Side chains at the interface of a minibinder and a Mop domain

The target is a Mop domain-containing protein from the Terrabacteria group. Its binding site combines exposed strands with neighbouring loops and a short helix.

Target sequence: MTYFRISEAARLIGVSDDTIRRWATDGLLEASIDESGRQVVSGASLAQRTLELAPPRDDDEPVRRSARNRFTGIVTAVERSGIVAQVELQCGPNRVVSLMTAEALDELGIEIGSRATAIVKATTVIIETAR

Starting binder, 78 residues: SNHGIFVFLGPPTLQQMVDSMKEQTEDMVANRGDYSDKEIRENIILLEYVRDRAKKAGDTDVVNTAEENIAMTKALLQ

Predicted complex (target, then binder):
Amino acid sequence: MTYFRISEAARLIGVSDDTIRRWATDGLLEASIDESGRQVVSGASLAQRTLELAPPRDDDEPVRRSARNRFTGIVTAVERSGIVAQVELQCGPNRVVSLMTAEALDELGIEIGSRATAIVKATTVIIETAR
Amino acid sequence: SNHGIFVFLGPPTLQQMVDSMKEQTEDMVANRGDYSDKEIRENIILLEYVRDRAKKAGDTDVVNTAEENIAMTKALLQ
Repeated sequence: MTYFRISEAARLIGVSDDTIRRWATDGLLEASIDESGRQVVSGASLAQRTLELAPPRDDDEPVRRSARNRFTGIVTAVERSGIVAQVELQCGPNRVVSLMTAEALDELGIEIGSRATAIVKATTVIIETAR
Repeated sequence: SNHGIFVFLGPPTLQQMVDSMKEQTEDMVANRGDYSDKEIRENIILLEYVRDRAKKAGDTDVVNTAEENIAMTKALLQ
């Protein structure tokens, strides 16, 4: 069973330490005291809490073919090299890079400053665990 | 259609590029009827781009992977 200190949980979820403490106090997280006497919360209860807070997946998305991991952001770079183009998108703290033909770029009609959504195939996602 | 568009989290290495395009080639081979000739040609263009960059970098493994998948993808256009 994985447990996190309050500050670690806050960083993982993107909320304040006080929010994690409040959730623990309100019984929304499973909290306990570790061997060092510090308050910790269970990773499983954090996972459940994030699912409870997540927006529904039905934000008008009817198509399911390859669209699983969606990152919406702002185009920060467009570079062309012959018939190939590279586009960079900043999606919150995450930079997304796309490679496409120049024809595909023209068909998308995007430029620096455009709002765009990157769709990342699940099979190209690599999961690494901490040491 | 967004086929033939490859997306990466952060700047991709040549190996990451060619692995993603290889996966696309394998799907095209297995499911030829799901892909237009335009989509097949787009995959070839991007594979050739990665191969050429790998040649400049001296990355023989990526070159070989790209060339193998170029040949397989081109065969779909008979």

All structures and effects on binding described here are computed, not measured. In the starting model, the binder's strand pairs with the target's Val97 and Leu99, while its second helix lies across the target's Ile83, Val84 and Thr101. Each mutant carries two replacements in the binder and is compared with the reference, the best design so far.

What do S20L in the first helix and I45M in the second do? Prediction: they are harmful. Ser20 only grazes the target's Thr124, but Ile45 rests on its Ile83 and Thr101. The mutant cannot be placed reliably, so a poorer fit of flexible methionine is only a guess.

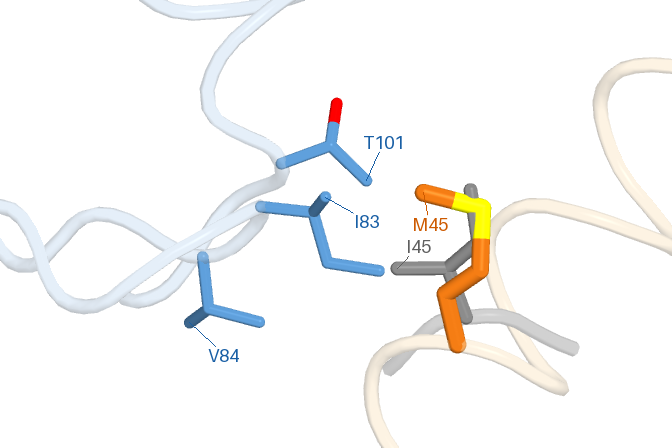
I45M near the target's Ile83, Val84 and Thr101, with the old side chain gray, the new one orange and target residues blue. These views use one predicted model apiece and draw its polar contacts as dashes; some don't hold up in repeat predictions, and the text doesn't count them.

How do Q16E and M21A, both in the first helix, fare? Prediction: the mutant comes out behind, without a dependable pose. Gln16 makes no lasting contact and Met21 merely brushes the target's Leu99, so the contacts do not explain the result.

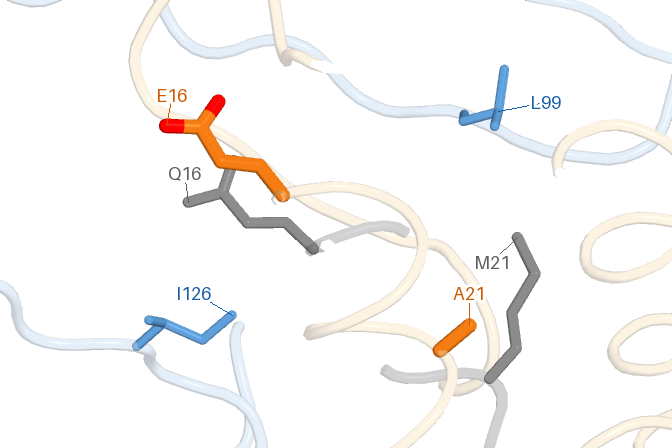
Q16E and M21A with the target's Leu99 and Ile126.

What about G4V and P11Y, in the loops flanking the binder's strand? Prediction: a much stronger binder is expected, and it becomes the reference. Val4, like glycine, hardly reaches the target. Where Pro11 skims the target's Val97, Tyr11 packs against its Glu88, Arg95 and Val97 and hydrogen-bonds to the first two. A ring with a polar tip suits this mixed surface and probably drives the gain, though neither replacement is tested alone.

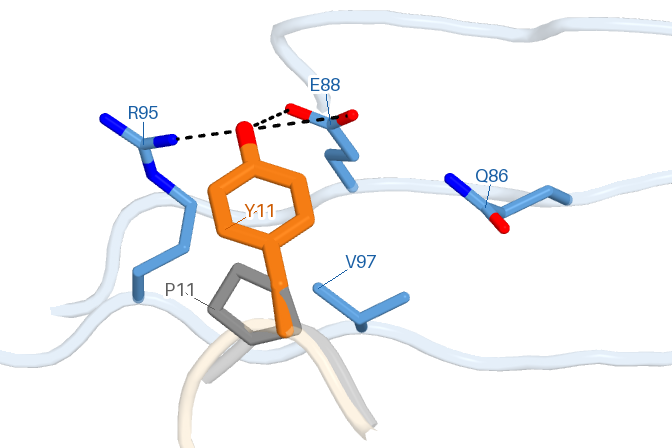
P11Y with the target's Gln86, Glu88, Arg95 and Val97.

How does the binder take P12G after the strand and K38R in the second helix? Prediction: they are very harmful. Arg38 keeps lysine's salt bridge to the target's Glu107. Gly12 loses proline's contact with the target's Val97, as does neighbouring Tyr11, suggesting that rigid proline holds this loop in place.

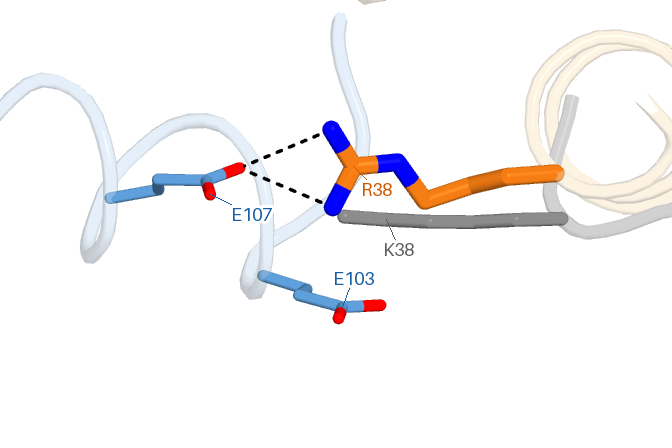
K38R with the target's Glu103 and Glu107.

What follows from Y11K with N43L in the second helix? Prediction: a weaker binder is expected. Neither residue at 43 engages the target. Lys11 only grazes the target's Gln86 and Val97, giving up tyrosine's packing and hydrogen bonds, which is the likelier cause.

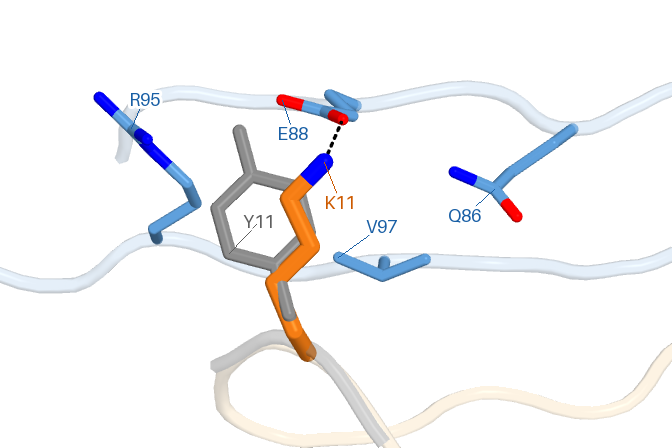
Y11K with the target's Gln86, Glu88, Arg95 and Val97.

What happens with E42S and Y49V in the second helix? Prediction: this mutant falls far behind. Ser42 scarcely reaches the target's Thr101, on which glutamate rests. Val49 keeps tyrosine's contact with the target's Val84 but not with Leu99, and the binder's Leu46 leaves Val84. The shorter side chains seem to leave this face underfilled.

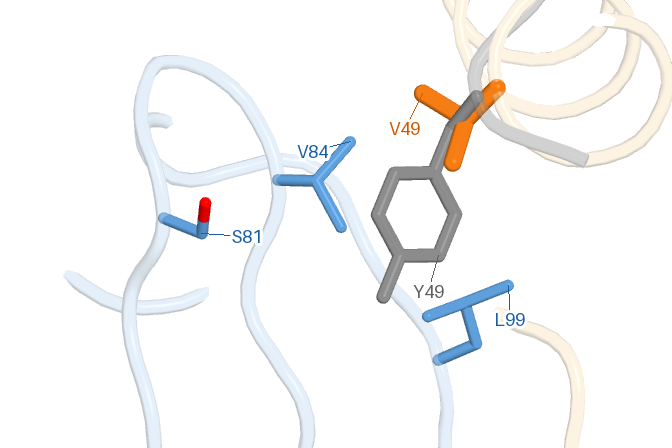
Y49V with the target's Ser81, Val84 and Leu99.

How do F8M in the strand and Q24L in the first helix compare? Prediction: they are strongly harmful. Met8 retains the backbone bond to the target's Val97, and Leu24 loses only a glancing contact with its Lys121. The binder's Tyr11, however, loses its hydrogen bond to Arg95 and its packing on Val97. Perhaps the Phe8 ring helps position that loop.

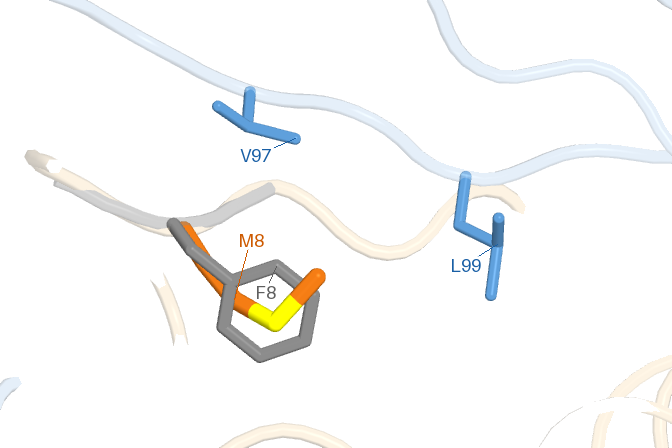
F8M with the target's Val97 and Leu99.

What is the effect of H3W, near the amino terminus, with K38R? Prediction: the pair is harmless but no advance, so the reference stays. His3 lies on the target's Ala104 and Glu107, hydrogen-bonding to the latter. Trp3 trades that bond for added packing on the target's Glu103, while Arg38 loses the salt bridge. Gains and losses may cancel.

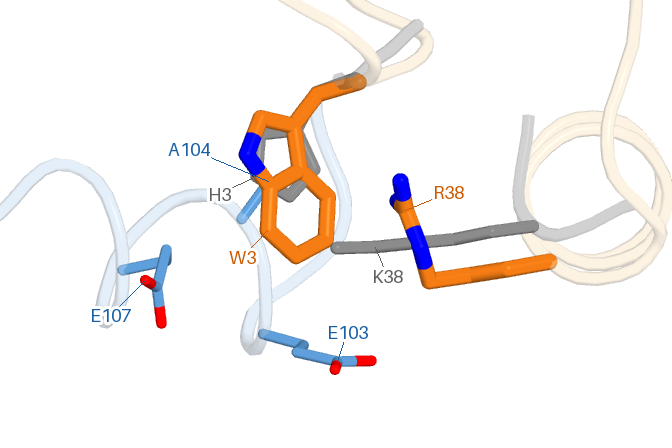
H3W and K38R with the target's Glu103, Ala104 and Glu107.

What do F6P in the strand and Y11P do? Prediction: a far weaker binder is expected, with no reliable pose. Phe6 pairs through its backbone with the target's Leu99, and proline has no amide hydrogen to donate in such pairing. Tyr11's hydrogen-bonding ring goes too, so either could be responsible.

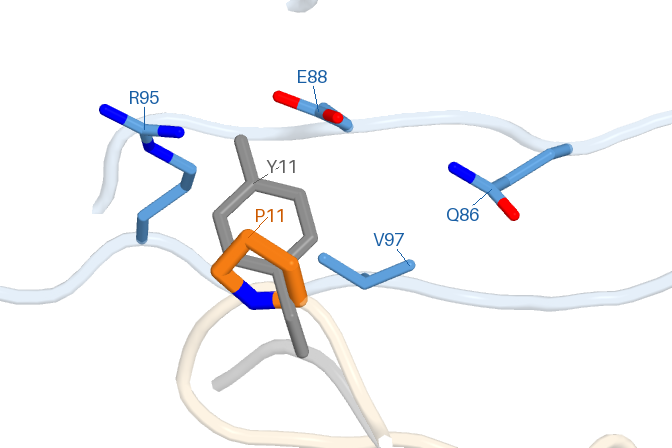
Y11P with the target's Gln86, Glu88, Arg95 and Val97.

How do I5F and F6H, at the start of the strand, fare? Prediction: they are helpful, and this mutant becomes the reference, retaining Val4 and Tyr11. Ile5 packs only on the target's Met100, whereas Phe5 also covers its Ala104 and Leu108, a nonpolar patch suited to a broad ring. His6 keeps the pairing with the target's Leu99 and adds a backbone hydrogen bond to Ser98. Both may contribute.

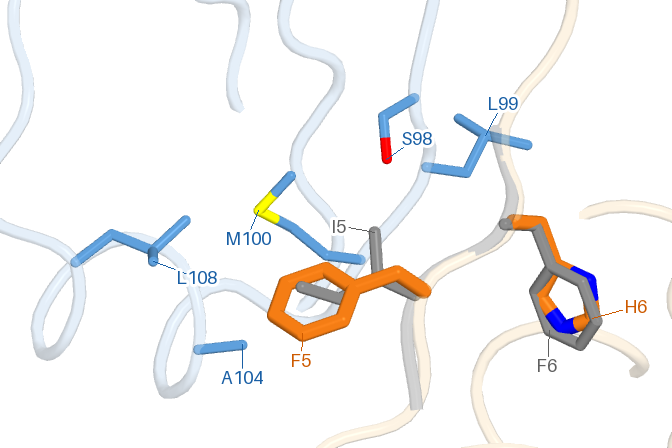
I5F and F6H with the target's Ser98, Leu99, Met100, Ala104 and Leu108.

What about V4D and H6S in the same stretch? Prediction: the mutant comes out far behind and has no trustworthy pose. Val4 lies lightly against the target's Leu99 and Met100, and His6 bonds to Ser98 and Leu99. A charge beside nonpolar residues, or a strand loosened by serine, might be the cause.

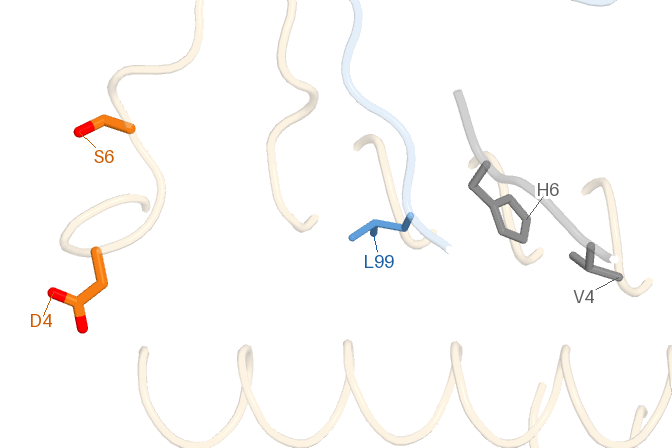
H6S and V4D, overlaid on the earlier design's pose, with the target's Leu99.

How does P12I with M17Q in the first helix turn out? Prediction: a much weaker binder is expected. Ile12 lacks proline's contact with the target's Val97, and polar Gln17 barely reaches its Leu99, on which methionine packs. New polar links from the binder's Gln16 and Asp27 to the target's Glu128 and Lys121 apparently cannot compensate.

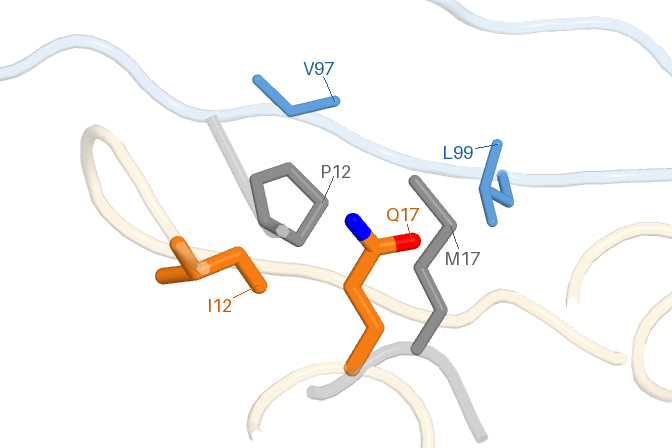
M17Q and P12I with the target's Val97 and Leu99.

What follows from L9K in the strand and K38E? Prediction: they are very harmful. Lys9 abandons leucine's packing on the target's Phe71. Lys38 forms salt bridges with the target's Glu103 and Glu107, whereas Glu38 puts a like charge beside Glu103. Lost packing and repulsion are both plausible causes.

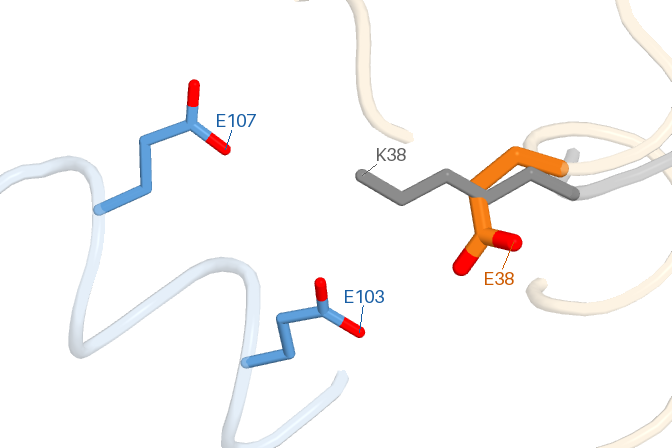
K38E with the target's Glu103 and Glu107.

What do F5K and L9F do together? Prediction: this mutant comes out behind. Lys5 still touches the target's Met100 and Leu108 but loses Ala104, and brings charge to a greasy patch. Phe9 keeps the target's Phe71 and adds Val96 and Val120, yet the wider contact does not rescue the pair.

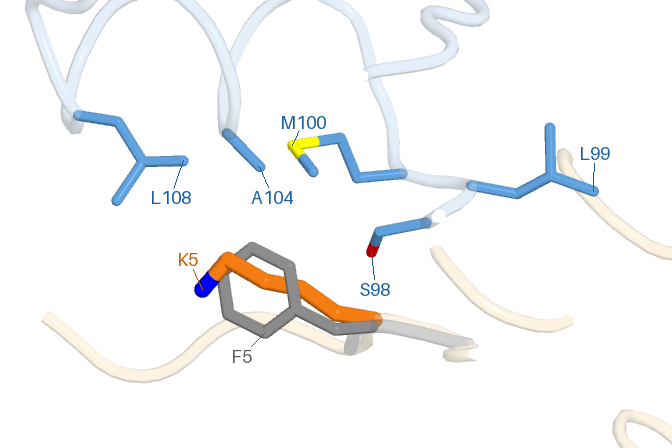
F5K with the target's Ser98, Leu99, Met100, Ala104 and Leu108.

How does F8M fare alongside Y49W? Prediction: a weaker binder is expected. Met8 keeps phenylalanine's contacts with the target's Val97 and Leu99. Trp49 holds the target's Val84 and adds Leu99 and a hydrogen bond to Ser81. Apart from His6 losing its bond to the target's Ser98, the contacts offer little explanation.

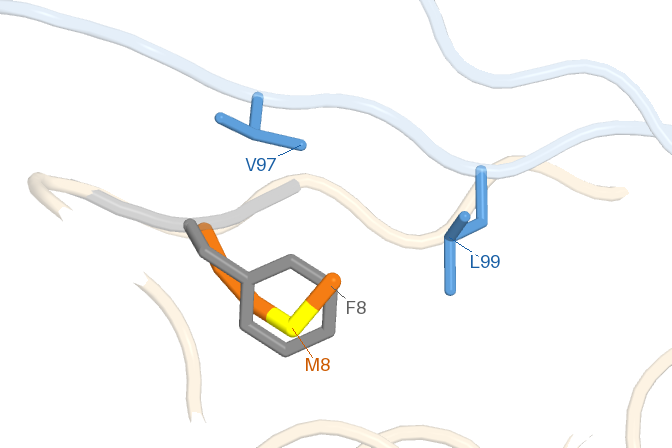
F8M with the target's Val97 and Leu99.

What about L9M with L46H in the second helix? Prediction: they are harmless, with no gain, and the reference stands. Met9 keeps the target's Phe71 and adds Asn94 and Val96. His46 stays on the target's Met100 and exchanges Val84 for Leu99. Both positions seem able to repack, unless opposite effects cancel.

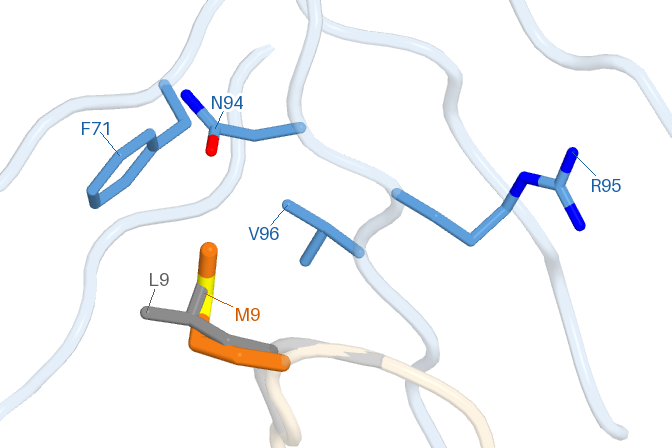
L9M with the target's Phe71, Asn94, Arg95 and Val96.

What is the result of F8S with L9F? Prediction: the mutant lands far behind. Phe9 adds the target's Asn94 and Val96 to Phe71. Ser8 keeps the backbone bond to the target's Val97 but loses Leu99, as does the binder's Met17. Every mutant lacking Phe8 trails, suggesting that its ring matters, although it is never replaced alone.

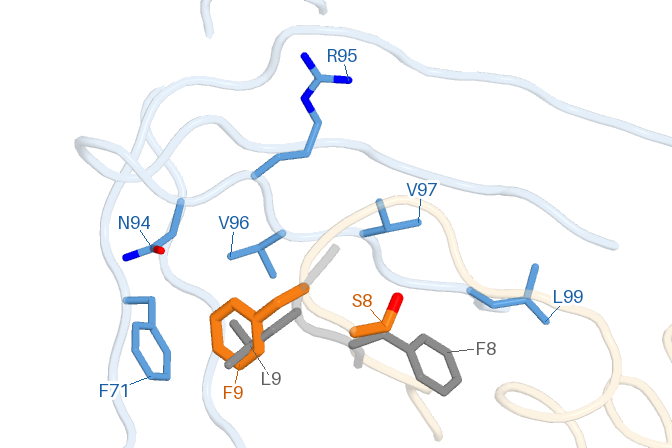
L9F and F8S with the target's Phe71, Asn94, Arg95, Val96, Val97 and Leu99.

The best design overall carries G4V, I5F, F6H and P11Y. It has a confidently modelled interface and is expected to be a much stronger binder than the start.

Final sequence: SNHVFHVFLGYPTLQQMVDSMKEQTEDMVANRGDYSDKEIRENIILLEYVRDRAKKAGDTDVVNTAEENIAMTKALLQ

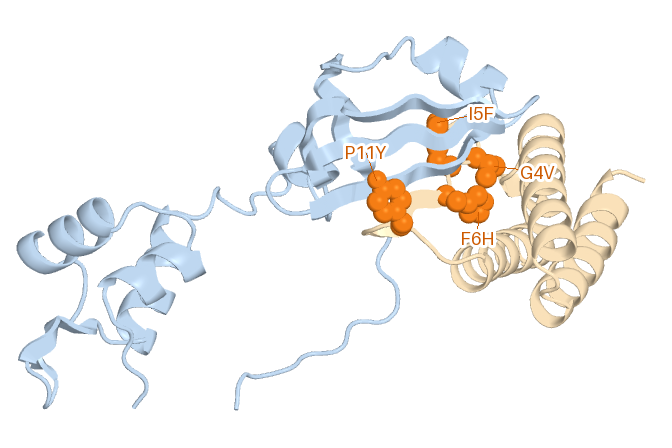
The final complex, with the target pale blue, the binder pale orange and side chains that differ from the start as orange spheres.

For this target, the predictions favor a strand whose residues 6, 8 and 10 pair with the target's Leu99, Val97 and Arg95. Around it they favor Phe5 on the target's Met100, Ala104 and Leu108, Phe8 and Met17 on Leu99, and leucine or methionine at 9 against Phe71. Beyond the strand, Tyr11 meets the target's Glu88 and Arg95, and Pro12 its Val97. The second helix does best with Lys38 facing the target's Glu103 and Glu107, and substantial side chains at 42, 45, 46 and 49 covering its Ile83, Val84, Met100 and Thr101. With the caution that replacements come in pairs, the predictions disfavor proline within the strand, charges at 4, 5 or 9, an acid at 38, and giving up the rings at 8, 11, 12 or 49.